Side-chain replacements in a minibinder against a Succinimonas fatty acid degradation enzyme

The target was a fatty acid degradation enzyme from Succinimonas, or possibly one domain of it. Its binding site comprised a strand, a neighbouring helical surface and nearby loops.

Target sequence: MKKFPDILKTVKSSRELKLILNIGKDLAWFEGHFPEMAILPGMVAVFWTEEYLRIYFAPNAAIKSVDNVRFMHPIFPDSVVELDIAISPETKTLHFKFCDPDSPDIWIYSSGVLRVV

Starting sequence of the 78-residue binder: MSKEIEVTALELLELIAGSNQILSIEEDEEGKYFLVTIRSDDGEIRLRVKREPDESVSDFVKRLPTLAMENPDILAAR

In silico complex, binder last:
């Protein structure tokens, strides 16, 4: 069962990551959520963000707590979305934003802050 | 404390589905529960969910969408 989207593009610096993701309809997360309309569960965004934190920045990092996550628009199958991650090692925080790559400051799917260890 | 409602993870999924904002998820001081605060139209809802053995917040974050995937009838028609 496929649980991670395809990464179409990666832009990375020491503290920032931008991923362009293809949210394929074949992802396991769309099964049953919801029968009338397939929508990516909001908490999957947090799960993916943690994994990319490990892959791109800190292999041993983990979420200690979740702070102020907002879900503003649903993500549908076969969407192309942007994930922006900014880390601050000094405060042990990560800011994430899922957004429309063509309008990243206007159409935001979800965003939040994670405390990490 | 007086405002916390204990729920199962499945019940939490239903409450999160009706919410636009998770204010916090954290482990309680004794490590027995995850404390979840969500925002609804009528204010904050403070919840606690029993931790499974040795479960981290990371494990919990993965468990919730996994339960949604495994239990499609819980979220349907609600």
């Amino acid at each position: 069962m496929k649980k991670f989207p395809d990464i179409l593009k990666t832009v990375k610096s020491s503290r920032e990551l931008k991923l362009i993701l293809n949210i394929g309809k074949d992802l396991a997360w769309f099964e049953g959520h919801f029968p009338e309309m397939a929508i990516l569960p909001g908490m999957v965004a947090v799960f993916w963000t943690e994994e990319y934190l490990r892959i791109y920045f800190a292999p041993n990092a983990a979420i200690k707590s979740v702070d102020n996550v907002r879900f503003m628009h649903p993500i549908f199958p076969d969407s192309v979305v942007e994930l922006d991650i900014a880390i601050s090692p000094e405060t042990k925080t990560l800011h994430f934003k899922f957004c429309d790559p063509d309008s990243p400051d206007i159409w935001i799917y979800s965003s939040g802050v994670l405390r990490v260890v | 404390m007086s405002k916390e409602i204990e729920v199962t993870a499945l019940e939490l999924l239903e409450l999160i589905a009706g919410s636009n904002q998770i204010l916090s998820i954290e482990e309680d001081e004794e490590g027995k529960y995850f404390l979840v605060t969500i925002r609804s139209d009528d204010g904050e809802i403070r919840l606690r969910v029993k931790r499974e053995p040795d479960e981290s917040v990371s494990d919990f974050v993965k468990r919730l969408p996994t339960l949604a995937m495994e239990n499609p009838d819980i979220l349907a028609a609600r």

Initially, the binder's first strand paired with the target backbone at V66, N68, V69 and F71. Its second helix lay against target A28, W29, M43, V44, V46 and F47, and the following loop reached target G32 and H33. All structures and changes in binding described here were computed, and none was checked by measurement. Each candidate was made from, and compared with, the best design at that point, termed the reference. Replacements always refer to the binder.

(1) P65A greatly improved the modelled interface and was carried forward. Alanine in the second helix touched target W29, M43 and V44, as proline had, and binder V57 gained contact with target I63. Proline lacks the amide hydrogen needed for regular helical bonding, so alanine may have relaxed the helix while remaining small enough for this hydrophobic surface.

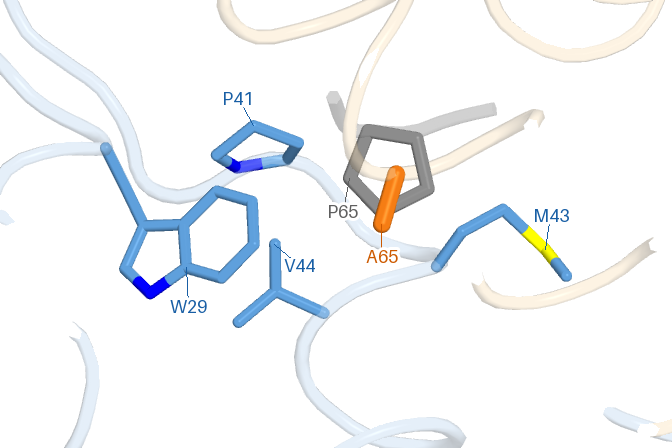
P65A beside target W29, P41, M43 and V44, with the old side chain gray, the new one orange and target residues blue. The close-ups each come from a single predicted structure, whose polar contacts are dashed; the text goes by what most predictions agree on, which may be fewer bonds.

(2) With Q21R/S58T/A65V, predicted affinity fell sharply, and no reliable binding pose emerged. In the reference, binder Q21 hydrogen-bonded to target N68 and R70, binder S58 to target E50 and the I63 backbone, and binder A65 rested on target W29, M43 and V44. Arginine may have repelled target R70, and β-branched threonine and valine suit helices poorly, but these effects could not be separated.

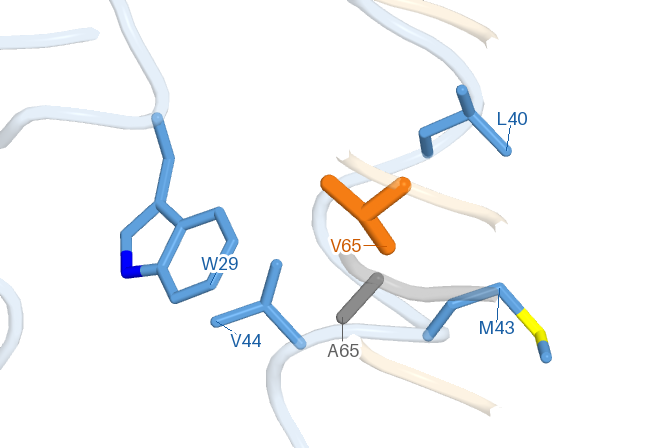
A65V with target W29, L40, M43 and V44.

(3) A76Q left predicted affinity essentially unchanged and was not retained. Alanine in the terminal loop had only grazed target M37, and glutamine found no lasting partner. Elsewhere, binder I16 gained contact with target F71, while binder M69 exchanged packing on target A28 for a backbone hydrogen bond to target H33.

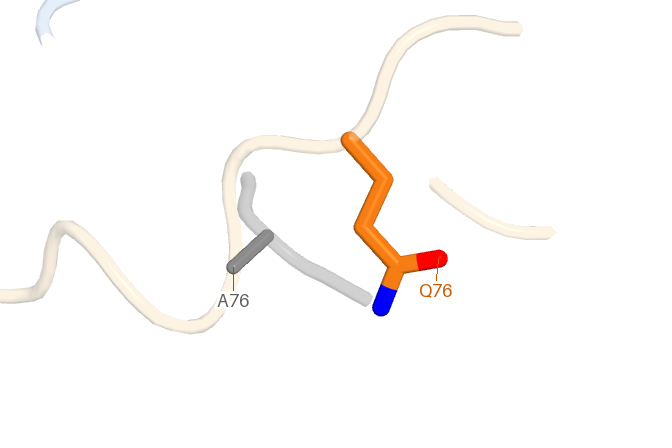
A76Q, with the old binder laid onto the new pose and no target residue near enough to draw.

(4) The modelled interface deteriorated with V57A, and the reference stood. Both side chains, early in the second helix, contacted target I63 and K64. Alanine presumably covered less of their nonpolar surface than the larger valine.

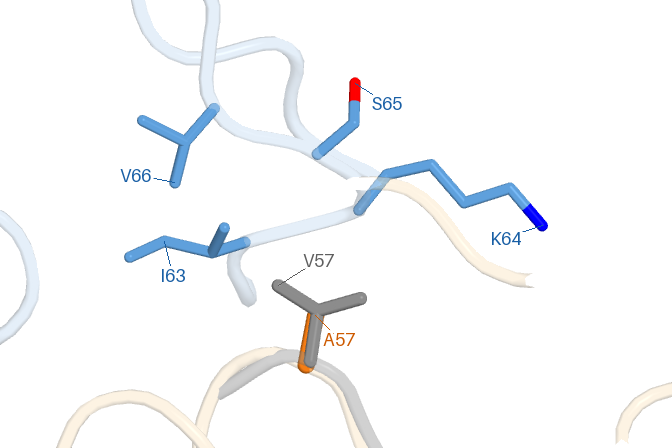
V57A with target I63, K64, S65 and V66.

(5) A65L caused a large fall in predicted affinity. Leucine kept alanine's contacts with target W29, M43 and V44 and added L40 and F47, but the binder shifted. Binder Q21 and I22 lost their hydrogen bonds to target N68, and binder V57 left target I63. New packing of binder I16 on target I39 and a salt bridge from binder E26 to target R115 did not compensate. The extra bulk probably wedged the helix out of position and disturbed the strand pairing.

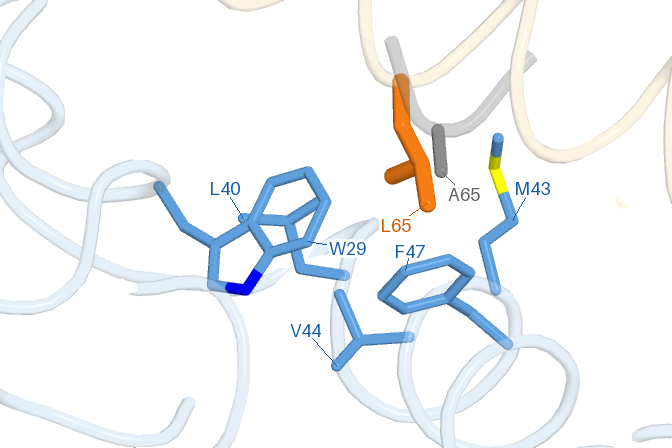
A65L with target W29, L40, M43, V44 and F47.

(6) N20F made the modelled interface deteriorate markedly. Phenylalanine in the first strand preserved asparagine's backbone hydrogen bond with target F71 and also packed against that residue. The contacts therefore did not explain the loss; the large ring may have been unfavourable to the binder's own conformation.

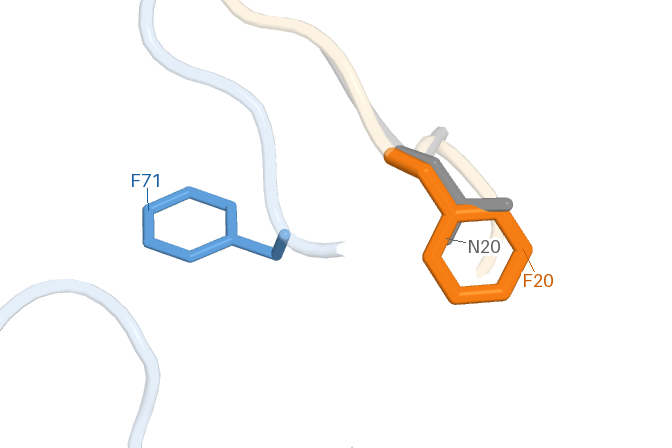
N20F beside target F71.

(7) Predicted affinity fell with M69V. Methionine, late in the second helix, had spanned target A28 and W29, whereas valine reached only W29. A long, flexible nonpolar side chain appeared to suit this patch better than a short, branched one.

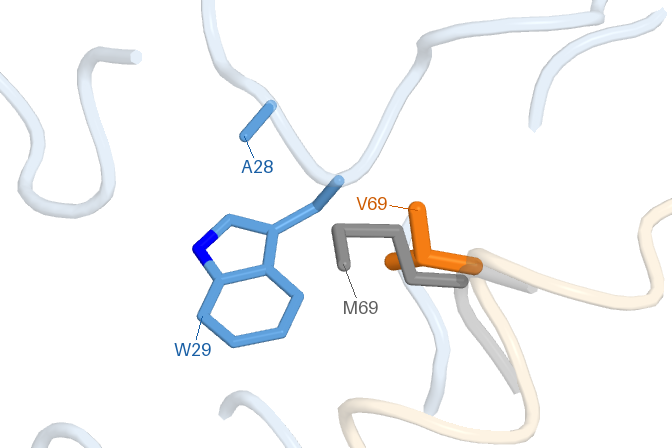
M69V with target A28 and W29.

(8) N20Q/L23K/L75V had no appreciable effect on predicted affinity and was set aside. Binder positions 20 and 23 kept their backbone hydrogen bonds with target F71 and N68, respectively, and such bonds do not require a particular side chain. In the loop, valine retained leucine's contact with target P41 and also touched target H33.

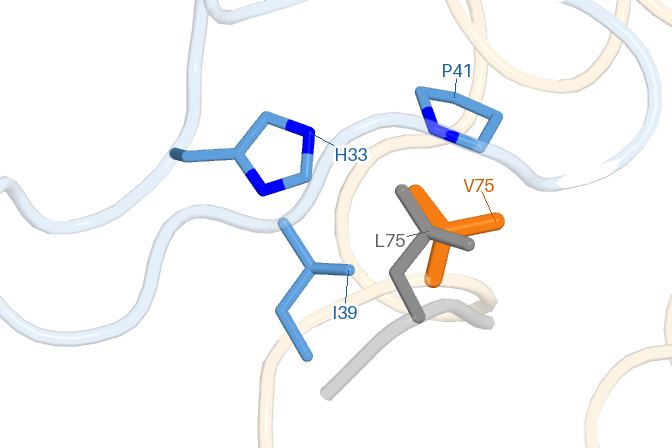
L75V with target H33, I39 and P41.

(9) S58K lowered predicted affinity steeply, leaving the complex without a dependable pose. Serine in the second helix had hydrogen-bonded to target E50 and the backbone of target I63. Although lysine could in principle pair with a glutamate, it was probably too long to reproduce this close arrangement.

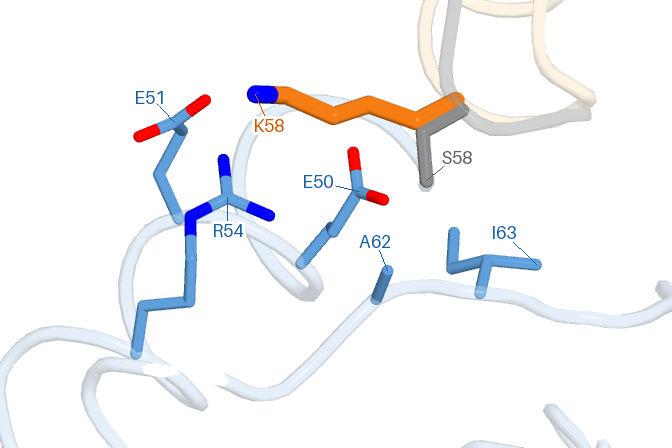
S58K with target E50, E51, R54, A62 and I63.

(10) Under N20D, the modelled interface held level, and the reference was kept. Aspartate, similar in shape to asparagine, maintained the backbone hydrogen bond with target F71. As with glutamine in candidate 8, a modest polar side chain appeared acceptable here.

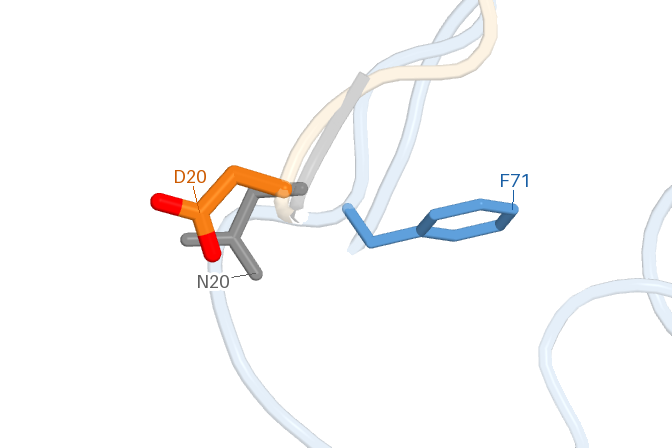
N20D beside target F71.

(11) N20M/V57K/A65L produced a severe drop in predicted affinity, and the binder could not be placed with confidence. The replaced residues had paired with target F71, covered target I63 and K64, and sat against target W29, M43 and V44, respectively. A65L had been damaging alone and may have sufficed, so little could be concluded about the other replacements.

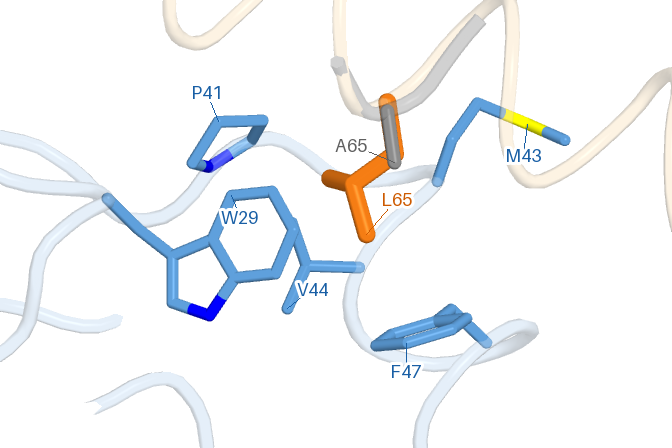
A65L with target W29, P41, M43, V44 and F47, the variant being laid onto the earlier design's pose.

(12) Predicted affinity rose with F60L/K62R/A76Q, which became the reference. Binder position 60, in the second helix, had no persistent target contact before or after. R62 packed on target F47, as lysine had, although its positive charge lay near target R54. Binder Q76 now hydrogen-bonded to target H33 and packed on H33 and M37, where alanine had merely brushed M37. Because A76Q alone had been neutral, these contacts did not establish the source of the gain.

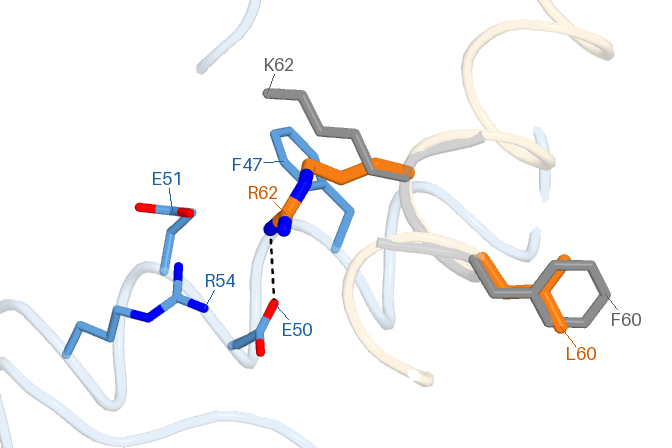
K62R and F60L with target F47, E50, E51 and R54.

(13) With L64F, the modelled interface deteriorated substantially. Phenylalanine in the second helix still touched target M43, as leucine had, but the adjacent binder A65 lost contact with M43. The rigid ring may have held the helix away from this methionine.

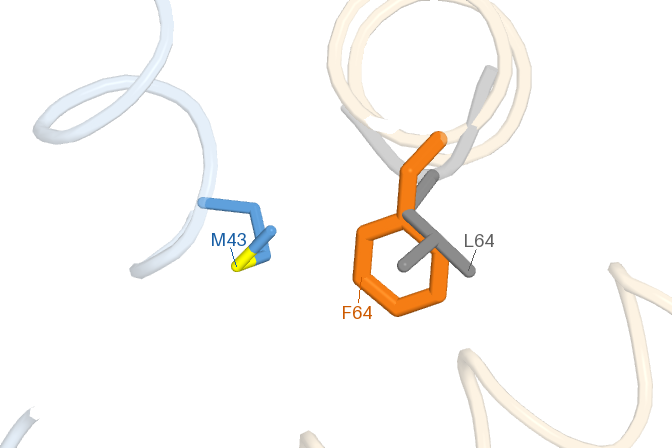
L64F beside target M43.

(14) A17E improved the modelled interface and was adopted. Alanine in the first helix had made no sustained target contact, whereas glutamate packed on target P41 and hydrogen-bonded to the backbone of target G42 and M43. These residues begin a helix, where free amide groups favour a negative partner, so the carboxylate plausibly served as a cap. Binder I16 gained packing on target M43 and F71, and binder I22 on target V69. The net gain came despite binder A65 losing its packing on target W29 and M43, and binder P72 its packing on target G32.

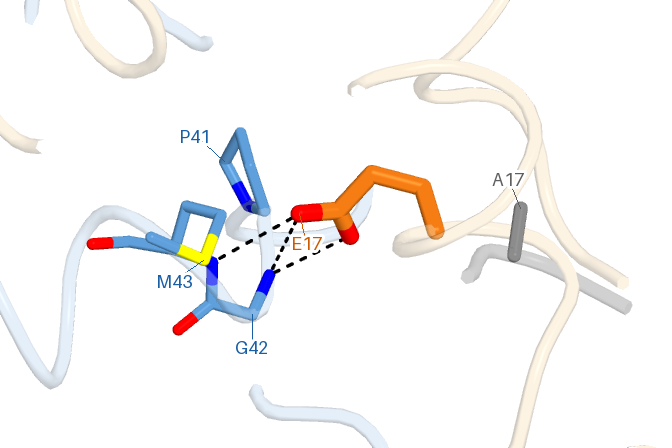
A17E with target P41, G42 and M43.

(15) V61I neither raised nor lowered predicted affinity appreciably and was not kept. Isoleucine in the second helix retained valine's contacts with target M43, V46 and F47 and extended to target I63. This hydrophobic patch apparently had room for an extra methylene group but gained little from it.

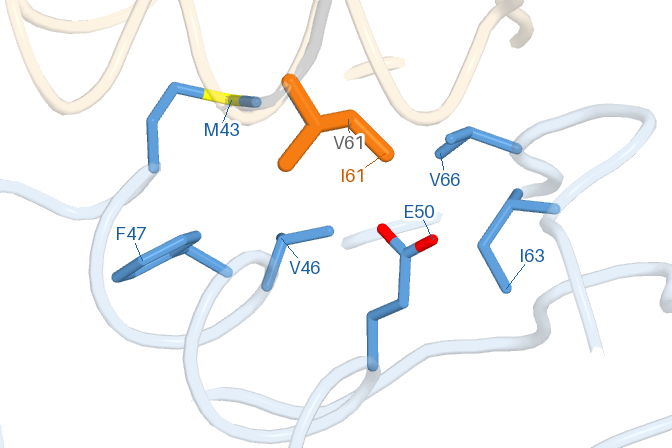
V61I with target M43, V46, F47, E50, I63 and V66.

(16) I22T/R62K/Q76A reduced predicted affinity. Binder I22 had made backbone hydrogen bonds with target N68 and V69 and packed on target V69 and F71; threonine instead lay against target N68 and R70. Binder Q21 lost its hydrogen bond to N68 and its packing on R70, while binder L23 paired with V69 and binder S24 and R39 bonded to N68, suggesting that the strand had slipped. Binder K62 packed on target F47, A76 skimmed target M37, and A65 lost a backbone hydrogen bond to target W29. Removal of the hydrophobic anchor at position 22 was a plausible cause, though it was not isolated.

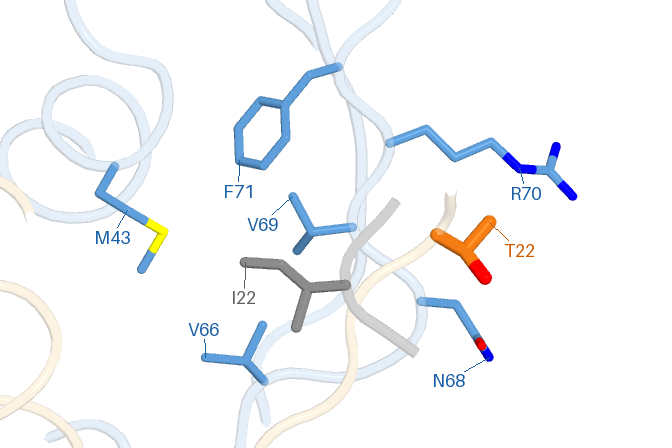
I22T with target M43, V66, N68, V69, R70 and F71.

(17) Q76A alone left the modelled interface about as favourable as before, and the reference retained glutamine. Binder Q76 had by then only marginal contact with target H33 and M37, and alanine made no stable contact. The loss in candidate 16 therefore more likely arose from I22T, R62K or their combination.

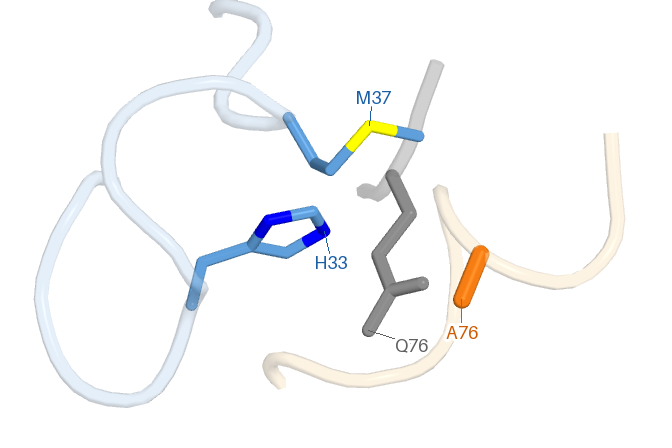
Q76A with target H33 and M37.

(18) Predicted affinity stayed much the same with E14A/Q21E/L23K, which was not adopted. Binder position 14, in the first helix, had no regular target partner in either form. Binder E21 still packed on target R70 and formed a salt bridge with it, in place of glutamine's hydrogen bonds to target N68 and R70. Binder K23 lost leucine's backbone bond with N68 and only lightly touched target V66, D67 and N68. Gains and losses may have cancelled.

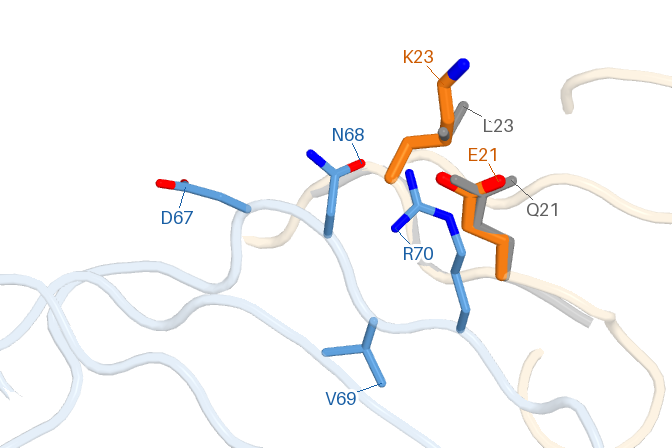
Q21E and L23K with target D67, N68, V69 and R70.

The best design overall was candidate 14, which carried A17E/F60L/K62R/P65A/A76Q. Its interface was modelled with confidence, and its predicted affinity was far above that of the starting binder.

Final binder sequence: MSKEIEVTALELLELIEGSNQILSIEEDEEGKYFLVTIRSDDGEIRLRVKREPDESVSDLVRRLATLAMENPDILQAR

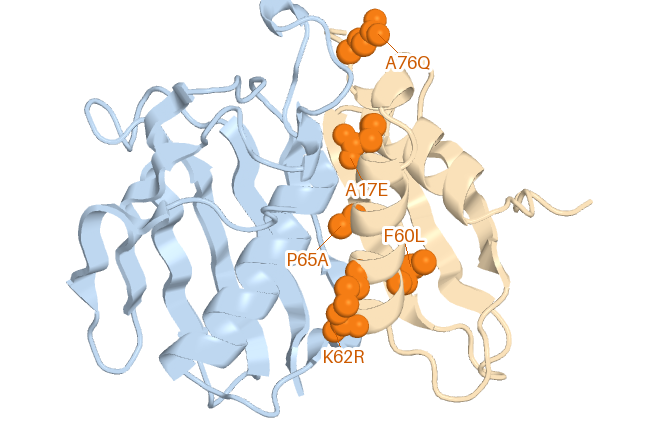
The whole final complex, with the target pale blue, the binder pale orange and side chains that differ from the start as orange spheres.

The predictions favoured a binder strand paired with the target backbone at V66, N68, V69 and F71, supported by nonpolar I22 and I25 and by nearby I16. Binder position 20 accepted asparagine, aspartate or glutamine but not phenylalanine, and position 21 appeared to suit glutamine or glutamate facing target R70. Glutamate at binder position 17 was favoured for reaching the backbone of target G42 and M43.

Along the second helix, the models preferred closely fitted side chains: valine at 57 against target I63 and K64, a small hydrogen-bonding serine at 58 beside target E50, and valine or isoleucine at 61 on target M43, V46 and F47. They also favoured leucine at 64, alanine at 65 and a long nonpolar methionine at 69 over target A28 and W29. Position 76 mattered little alone, and the separate contributions of L60 and R62 remained unresolved. The changes to avoid, according to the predictions, were added bulk at 58, 64 or 65, proline at 65, shorter side chains at 57 or 69, and probably a polar residue at 22.